The target is a regulator of ribonuclease activity B domain-containing protein from Gammaproteobacteria.

Target sequence: MNFPDDTDGDVLRSLDESGFDFSKPTTIDFNIDFVSWPPHPDAISKLKEFAGAVEIYEPDEEYSGYVLFNIHQILSYELVIDTQENVTTLMAEYGGVCESWGVFS

Starting nanobody (VHH), numbered sequentially along the chain: DVQLVESGGGLVQPGGSLRLSCAASGFTFSIYTMGWFRQAPGKEREFIGAIGPNGYPSFYAVSVKGRFTISRDNSKNTLYLQMNSLRPEDTAVYYCAAGSEVSTGGRRFDYWGQGTLVTVSS

Co-folded model of the target and the binder:
């Protein structure tokens, strides 16, 4: 499969090389970082409305916490890019950015 | 089974350098995010930083930025932590960790080594 030469494309290429099955839906985790902690309660409510449920990971001593949601769909470059962009737009007024994702292999 | 074995810890003087290694086995090392953590006596565990499968570090704690470098050699299934300009506050047990996900910036680490002690003291 051909993937763009960027961070998201590099991970997808690594998955492809390892034999990941792109023909089946999988659980895709997305991470949201916030400029300040805790995130506004309205941000959490909007994320729950978007994704159904979220997981909240409290900050450690040296870094901010983050919020995680998942979707269960066919993994593709377009899906991860669109999801990160849409969620970042939704979270922008709360200082949130969605710029990382992961799957279990 | 997943195994992570840290090595390279020891006693070092302030201002010194030390390189930690983490030998990994039981999984396909090259596709997972790896991380380093440390725990000083009486303190909570601190996330030092992580490195993705592409070899680019995704995070460094402010306390170590510019002094510590995370790297990996996928051909040897080995994660490294180069520690320079060491300070007494860097004294801790250092842990290698593996994510259970293939990710662009994962923060889930489900597999842990036993740790290697670093003591920075004159």
């Amino acid at each position: 499969m051909n993937f763009p030469d960027d961070t998201d494309g590099d991970v997808l290429r690594s998955l492809d090389e390892s034999g990941f099955d792109f023909s089946k839906p999988t659980t895709i985790d997305f991470n949201i970082d916030f400029v300040s902690w805790p995130p506004h309660p309205d941000a959490i409510s909007k994320l729950k409305e978007f994704a159904g449920a979220v997981e909240i990971y409290e900050p450690d001593e040296e870094y901010s916490g983050y919020v995680l949601f998942n979707i269960h769909q066919i993994l593709s470059y377009e899906l991860v890019i669109d999801t990160q962009e849409n969620v970042t737009t939704l979270m922008a007024e709360y200082g949130g950015v969605c710029e990382s994702w992961g799957v279990f292999s | 089974d997943v195994q992570l074995v840290e090595s390279g810890g020891g006693l070092v003087q302030p201002g010194g350098s030390l390189r930690l290694s983490c030998a990994a086995s039981g999984f396909t090392f090259s596709i997972y995010t790896m991380g380093w953590f440390r725990q000083a006596p009486g303190k909570e565990r601190e996330f030092i930083g992580a490195i993705g499968p592409n070899g680019y570090p995704s995070f460094y704690a402010v306390s170590v930025k510019g002094r510590f470098t995370i790297s990996r050699d996928n051909s040897k299934n080995t994660l490294y932590l180069q520690m320079n300009s060491l300070r007494p506050e860097d004294t801790a047990v250092y842990y290698c960790a593996a994510g259970s996900e293939v990710s662009t910036g994962g923060r889930r680490f489900d597999y842990w080594g036993q740790g290697t002690l670093v003591t920075v003291s004159s």

Every structure and binding outcome described here was predicted by computation, and none was measured.

## Candidate 1: F59W/E101S

F59W enlarged an aromatic in the nanobody's CDR2, and E101S removed a negative charge from CDR3. The starting design could not be placed reliably on the target, so neither old residue had known contacts. The variant looked like a worse binder than the parent sequence in the predictions. It had no dependable pose either, which left the cause open.

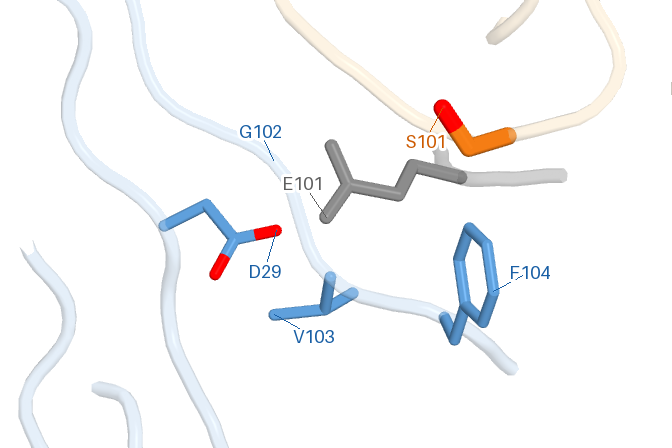
E101S near target D29 and G102 to F104, with the old side chain gray, the new one orange and target residues blue. In every panel, a dashed line is a polar contact in that particular model; some don't hold up in repeat predictions, and the text doesn't count them.

## Candidate 2: V102R/T104V

V102R put a charge into CDR3, while T104V replaced a hydroxyl with a methyl, both at positions without known partners. With these mutations, predicted affinity slipped. The binding mode remained uncertain and offered no explanation.

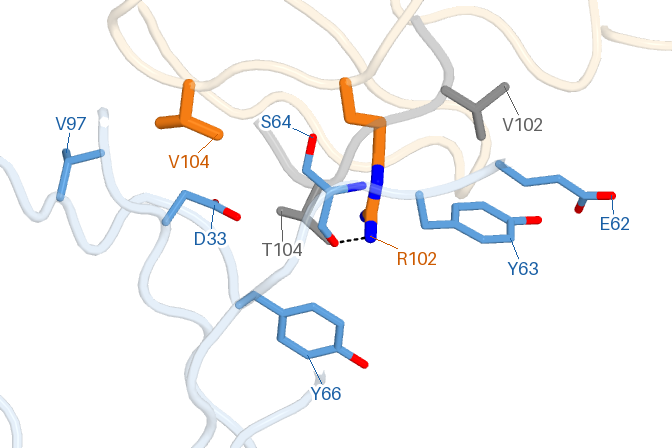
V102R/T104V near target D33, E62, Y63 and Y66, with the old binder laid onto the new pose.

## Candidate 3: I31Y/S103L/T104N

I31Y introduced an aromatic into CDR1, and S103L/T104N enlarged two small polar CDR3 residues, again with no contacts to go on. Set against the parent sequence, this was a weaker predicted binder. No trustworthy interface emerged to show why.

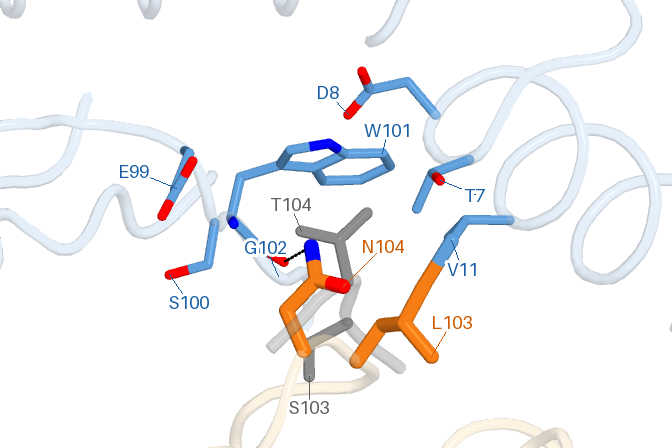
S103L/T104N near target T7, V11 and W101.

## Candidate 4: F59V/S100Y/G105V

F59V removed a CDR2 ring, while S100Y/G105V added bulk to CDR3. The old residues' partners were likewise unknown. For this variant, modelled association was disfavored relative to the parent sequence. Its placement was unresolved too, and the starting design was kept.

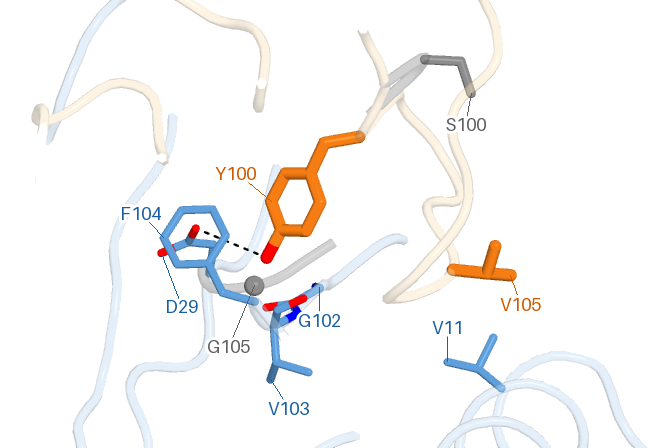
S100Y/G105V near target V11, D29 and F104, with the old binder laid onto the new pose.

## Candidate 5: Y56I/S58A/S100T

Y56I/S58A made two hydroxyl-bearing CDR2 residues aliphatic, and S100T added a methyl in CDR3. None of the three had an established contact. Predicted engagement of the target intensified, and this became the parent sequence.

There was now a credible pose. Binder T100 made a backbone-to-backbone hydrogen bond with target S105, binder A58 grazed target V11, and binder I56 had no consistent partner. Serine could make the same backbone bond, so these contacts did not reveal which mutation helped.

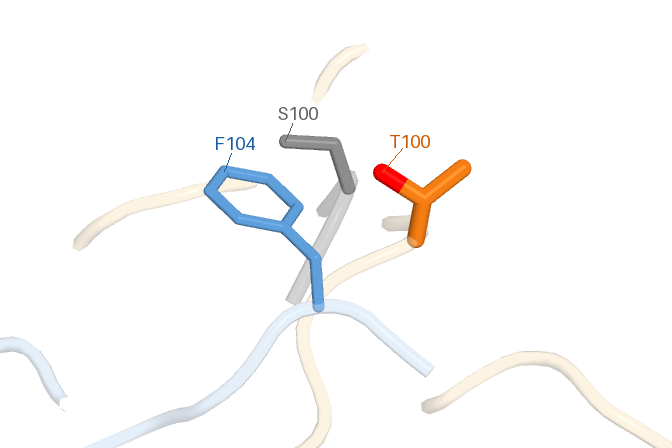
S100T beside target F104.

## Candidate 6: I31T/V102I/S103T

I31T changed a CDR1 residue with no steady contact, and V102I/S103T added a carbon to each of two CDR3 side chains. Binder V102 had rested against target L15 and paired its backbone with target V103, while binder S103 had only brushed target V11, W101 and G102. My guess from the modelling was that the combination strengthened binding, and it was carried forward.

Binder I102 kept valine's contacts and also reached target S105. Binder T103 hydrogen-bonded to the backbone of target W101, although binder T104 lost its packing against target S100. Fuller packing and the new bond plausibly secured CDR3 along the target's C-terminal segment, but no mutation was tested alone.

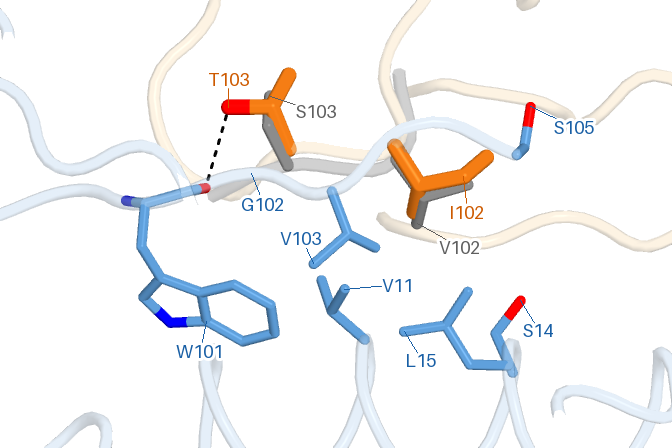
V102I/S103T among target L15, W101, V103 and S105.

## Candidate 7: I102V/G105L/R107N

I102V shortened the side chain lying against target L15 and S105. G105L replaced a glycine that skimmed target S100 and W101, and R107N removed an arginine that formed a salt bridge with target D33 and leaned on target N31 and Y66. In the model, this looked like a far worse binder than the parent sequence.

The pose was no longer reliable. Valine at binder position 102 had supported a pose in candidate 5, so I suspected the lost salt bridge, or leucine crowding a spot suited to glycine.

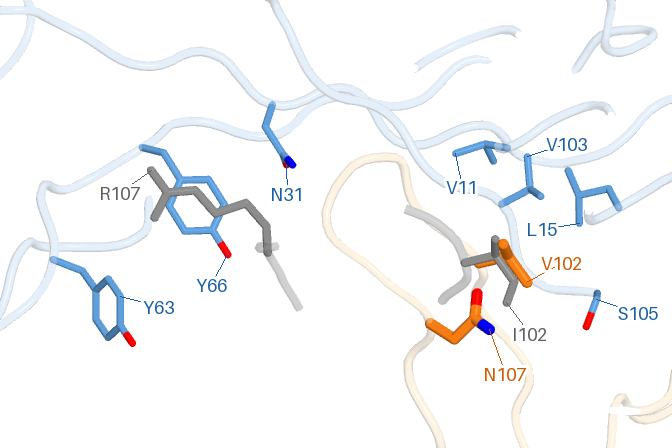
I102V/R107N near target L15, N31, Y66 and V103.

## Candidate 8: E101R/T104V/R107Y

E101R reversed a charge that sat close to target D29 and against target G102, V103 and F104. T104V altered a threonine that touched target T7, V11 and W101 and hydrogen-bonded to that tryptophan's backbone. R107Y replaced the partner of target D33. With all three made, computed affinity fell steeply.

No new contacts could be trusted. Arginine near an aspartate sounds attractive, but any benefit may have been outweighed by losing the threonine hydroxyl and the existing salt bridge.

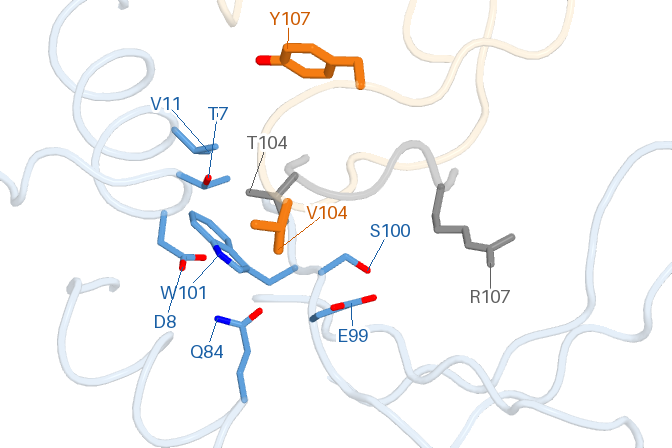
T104V/R107Y with target T7, V11, Q84 and W101.

## Candidate 9: P57L/T100L/E101L

Leucine replaced three binder residues: P57, in glancing contact with target S14; T100, against target F104; and E101, beside target D29 and G102 to F104. Compared with the parent sequence, the variant was a much weaker predicted binder.

It had no settled placement. Removing the like-charge pairing with target D29 was evidently not enough to carry this combination, perhaps because the leucines disturbed the loop shapes.

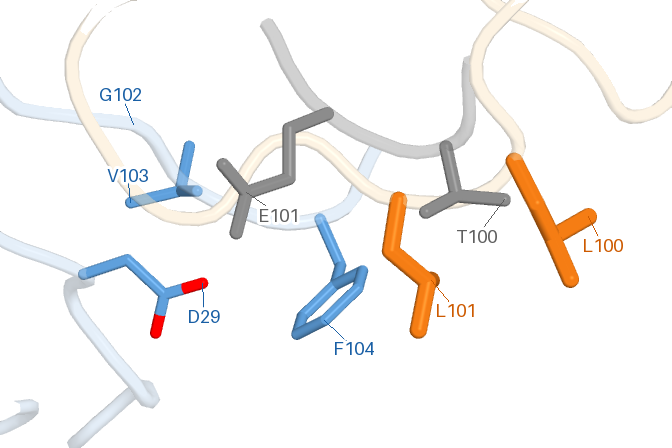
T100L/E101L near target D29 and F104, with the variant laid onto the earlier design's pose.

## Candidate 10: I56N

I56N exchanged a hydrophobic CDR2 side chain for a similarly sized amide. In the current parent sequence, binder I56 lay against E17 in a target helix. Predicted association was strongly disfavored relative to that parent.

This mutation alone cost the design its defined pose. Isoleucine probably covered the nonpolar stem of the glutamate, a job that asparagine does poorly. A charged target residue can still offer useful hydrophobic surface.

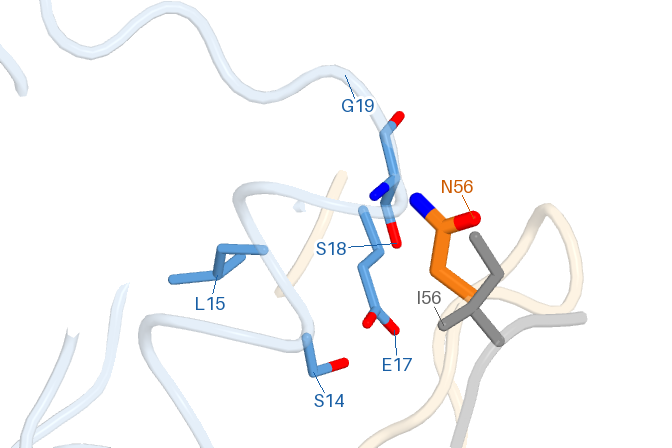
I56N near target S14, E17 and S18, with the variant laid onto the earlier design's pose.

## Candidate 11: T100D/F109Y

T100D placed an acid where threonine had touched target F104, and F109Y added a hydroxyl to a CDR3 ring with no persistent contact. Modelled engagement intensified, and both mutations entered the parent sequence.

Binder D100 stayed against target F104 and made a backbone-to-backbone hydrogen bond with target S105, while binder Y109 still lacked a steady partner. Elsewhere, binder R107 gained a hydrogen bond to the backbone of target S64, and binder R108 gained one to target Y57. The benefit may therefore have come indirectly, through a repositioned CDR3.

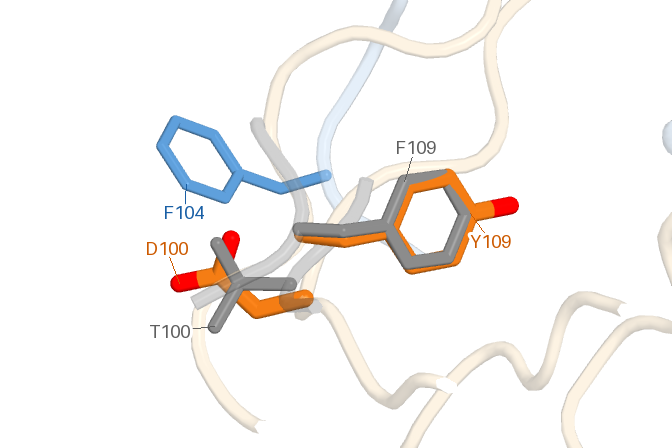
T100D/F109Y with target F104.

## Candidate 12: P57G/D100S/G106P

P57G removed the CDR2 proline that grazed target S14, and D100S neutralized the residue contacting target F104 and S105. G106P put proline at a CDR3 position with no regular contact. My reading of the prediction was that the trio strengthened binding, so it became the parent sequence.

The backbone of binder G57 hydrogen-bonded to target S14, and binder F59 moved from target T7 onto D10, V11 and S14. Binder P106 met target Y63. There were losses too: binder S100 kept target F104 but not the bond to S105, and binder T104 gave up its packing with target V11 and backbone pairing with target W101. Glycine may have let CDR2 settle onto the helix while proline stiffened CDR3.

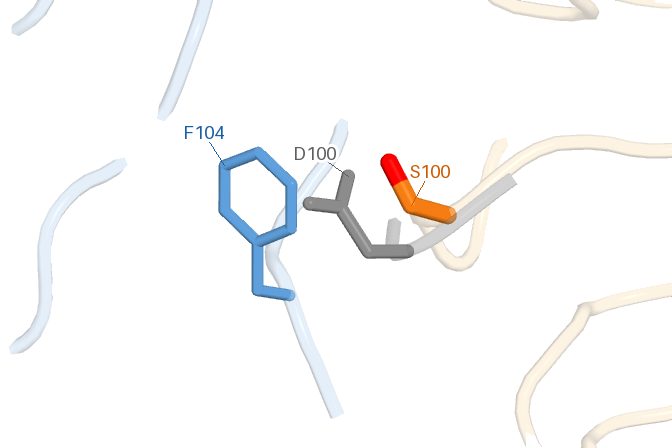
D100S beside target F104.

## Candidate 13: F59M/R108S

F59M replaced the ring covering target D10, V11 and S14 with a flexible chain. R108S shortened an arginine that salt-bridged target D29, lay against target N31 and L68, and hydrogen-bonded to target Y66. The variant was predicted to be a far worse binder than the parent sequence.

No convincing pose remained. Serine could hardly replace arginine's reach or charge, and methionine may have fitted the helix less well, but the two effects could not be separated.

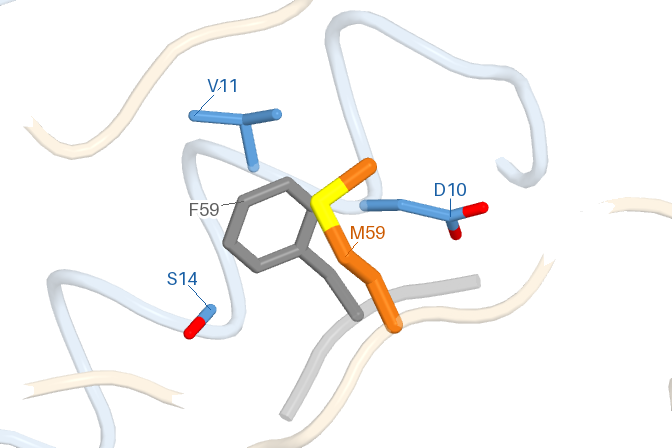
F59M against target D10, V11 and S14.

## Candidate 14: S100K

S100K put a long, positive side chain where serine had touched target F104. With this mutation, predicted affinity climbed, and lysine was retained.

Binder K100 also rested against target F104, so the contacts alone did not explain the gain. Its methylenes may have covered the ring better, or its charge suited this acidic target. Aspartate had been present in an improved design, however, so positive charge was apparently not required here.

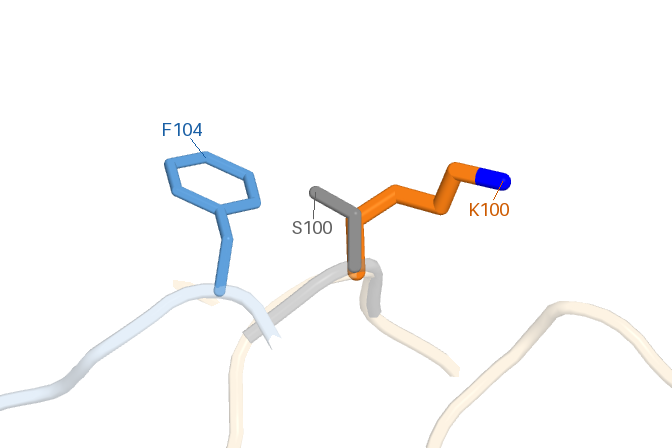
S100K beside target F104.

## Candidate 15: E101R/T103R/G105K

These mutations put three basic residues into CDR3. Binder E101 had lain against target V103 and F104 near D29, binder T103 had bonded to the backbone of target W101, and binder G105 had brushed target S100. Computed engagement waned sharply.

The nanobody could no longer be placed with confidence. Long side chains probably did not fit a stretch running so close to the target's backbone, however acidic the target was overall.

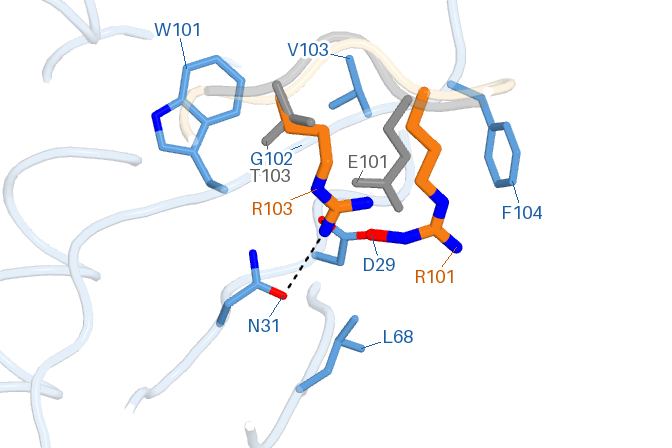
E101R/T103R near target D29, W101, V103 and F104.

## Candidate 16: E101D/I102D/T103R

E101D shortened the acid near target D29, I102D put a charge where isoleucine had met target L15 and S105, and T103R replaced the threonine bonded to target W101. My guess from the model was that these mutations greatly weakened binding, and the parent sequence stood.

The nanobody adopted a different pose. Binder D101 had no stable contact, binder D102 only skimmed target F104, and binder R103 formed a salt bridge with target E55. Burying aspartate against leucine would be costly, which may have helped displace the loop, and the new salt bridge apparently did not compensate.

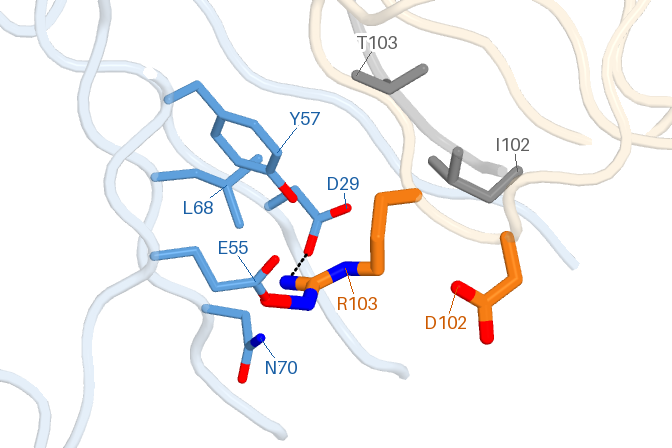
I102D/T103R near target D29, E55 and Y57, with the old binder laid onto the new pose.

## The resulting design

Candidate 14 was the best overall, with a confidently modelled interface and far better predicted binding than the start. It carried I31T/Y56I/P57G/S58A/S100K/V102I/S103T/G106P/F109Y.

Final sequence: DVQLVESGGGLVQPGGSLRLSCAASGFTFSTYTMGWFRQAPGKEREFIGAIGPNGIGAFYAVSVKGRFTISRDNSKNTLYLQMNSLRPEDTAVYYCAAGKEITTGPRRYDYWGQGTLVTVSS

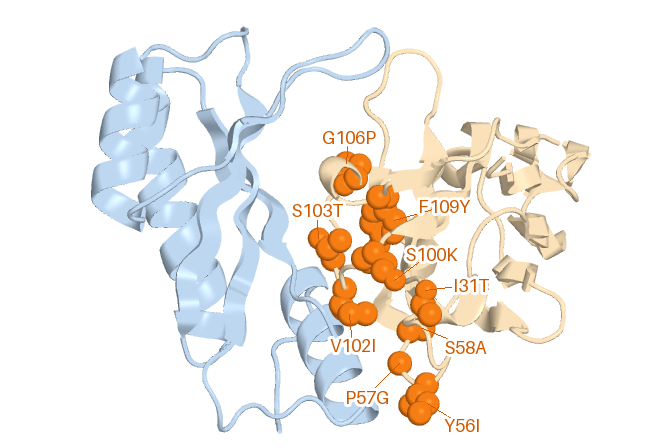
The whole final complex, with the target pale blue, the binder pale orange and side chains that differ from the start as orange spheres.

## What this target wants

The predictions favored a CDR3 lying along target W101 to S105. That meant a branched hydrophobe at binder 102, against target L15 and backbone-paired with target V103, and a small hydrogen-bonding residue at binder 103. Binder position 100 accepted several side chains against target F104, with lysine preferred over serine. Arginines at binder 107 and 108 supplied the reach and charge to pair with target D33 and D29, respectively.

On the target's helix, the models favored hydrophobic binder I56 against E17 and aromatic binder F59 over D10, V11 and S14, with glycine at binder 57. The framework took part as well: binder R45 hydrogen-bonded to target Y63, binder V62 touched target D6, and binder Y60 and K65 held target D10 through a backbone hydrogen bond and a salt bridge.

The clearest thing to avoid was asparagine at binder 56. The predictions also disfavored replacing either CDR3 arginine or F59, charging binder 102 or 103, and enlarging binder G105, although those changes were only seen in combinations. Even binder E101, seemingly misplaced beside target D29, was never replaced in an improved design. Overall, the predictions favored close fit and well-placed salt bridges over simply adding positive charge.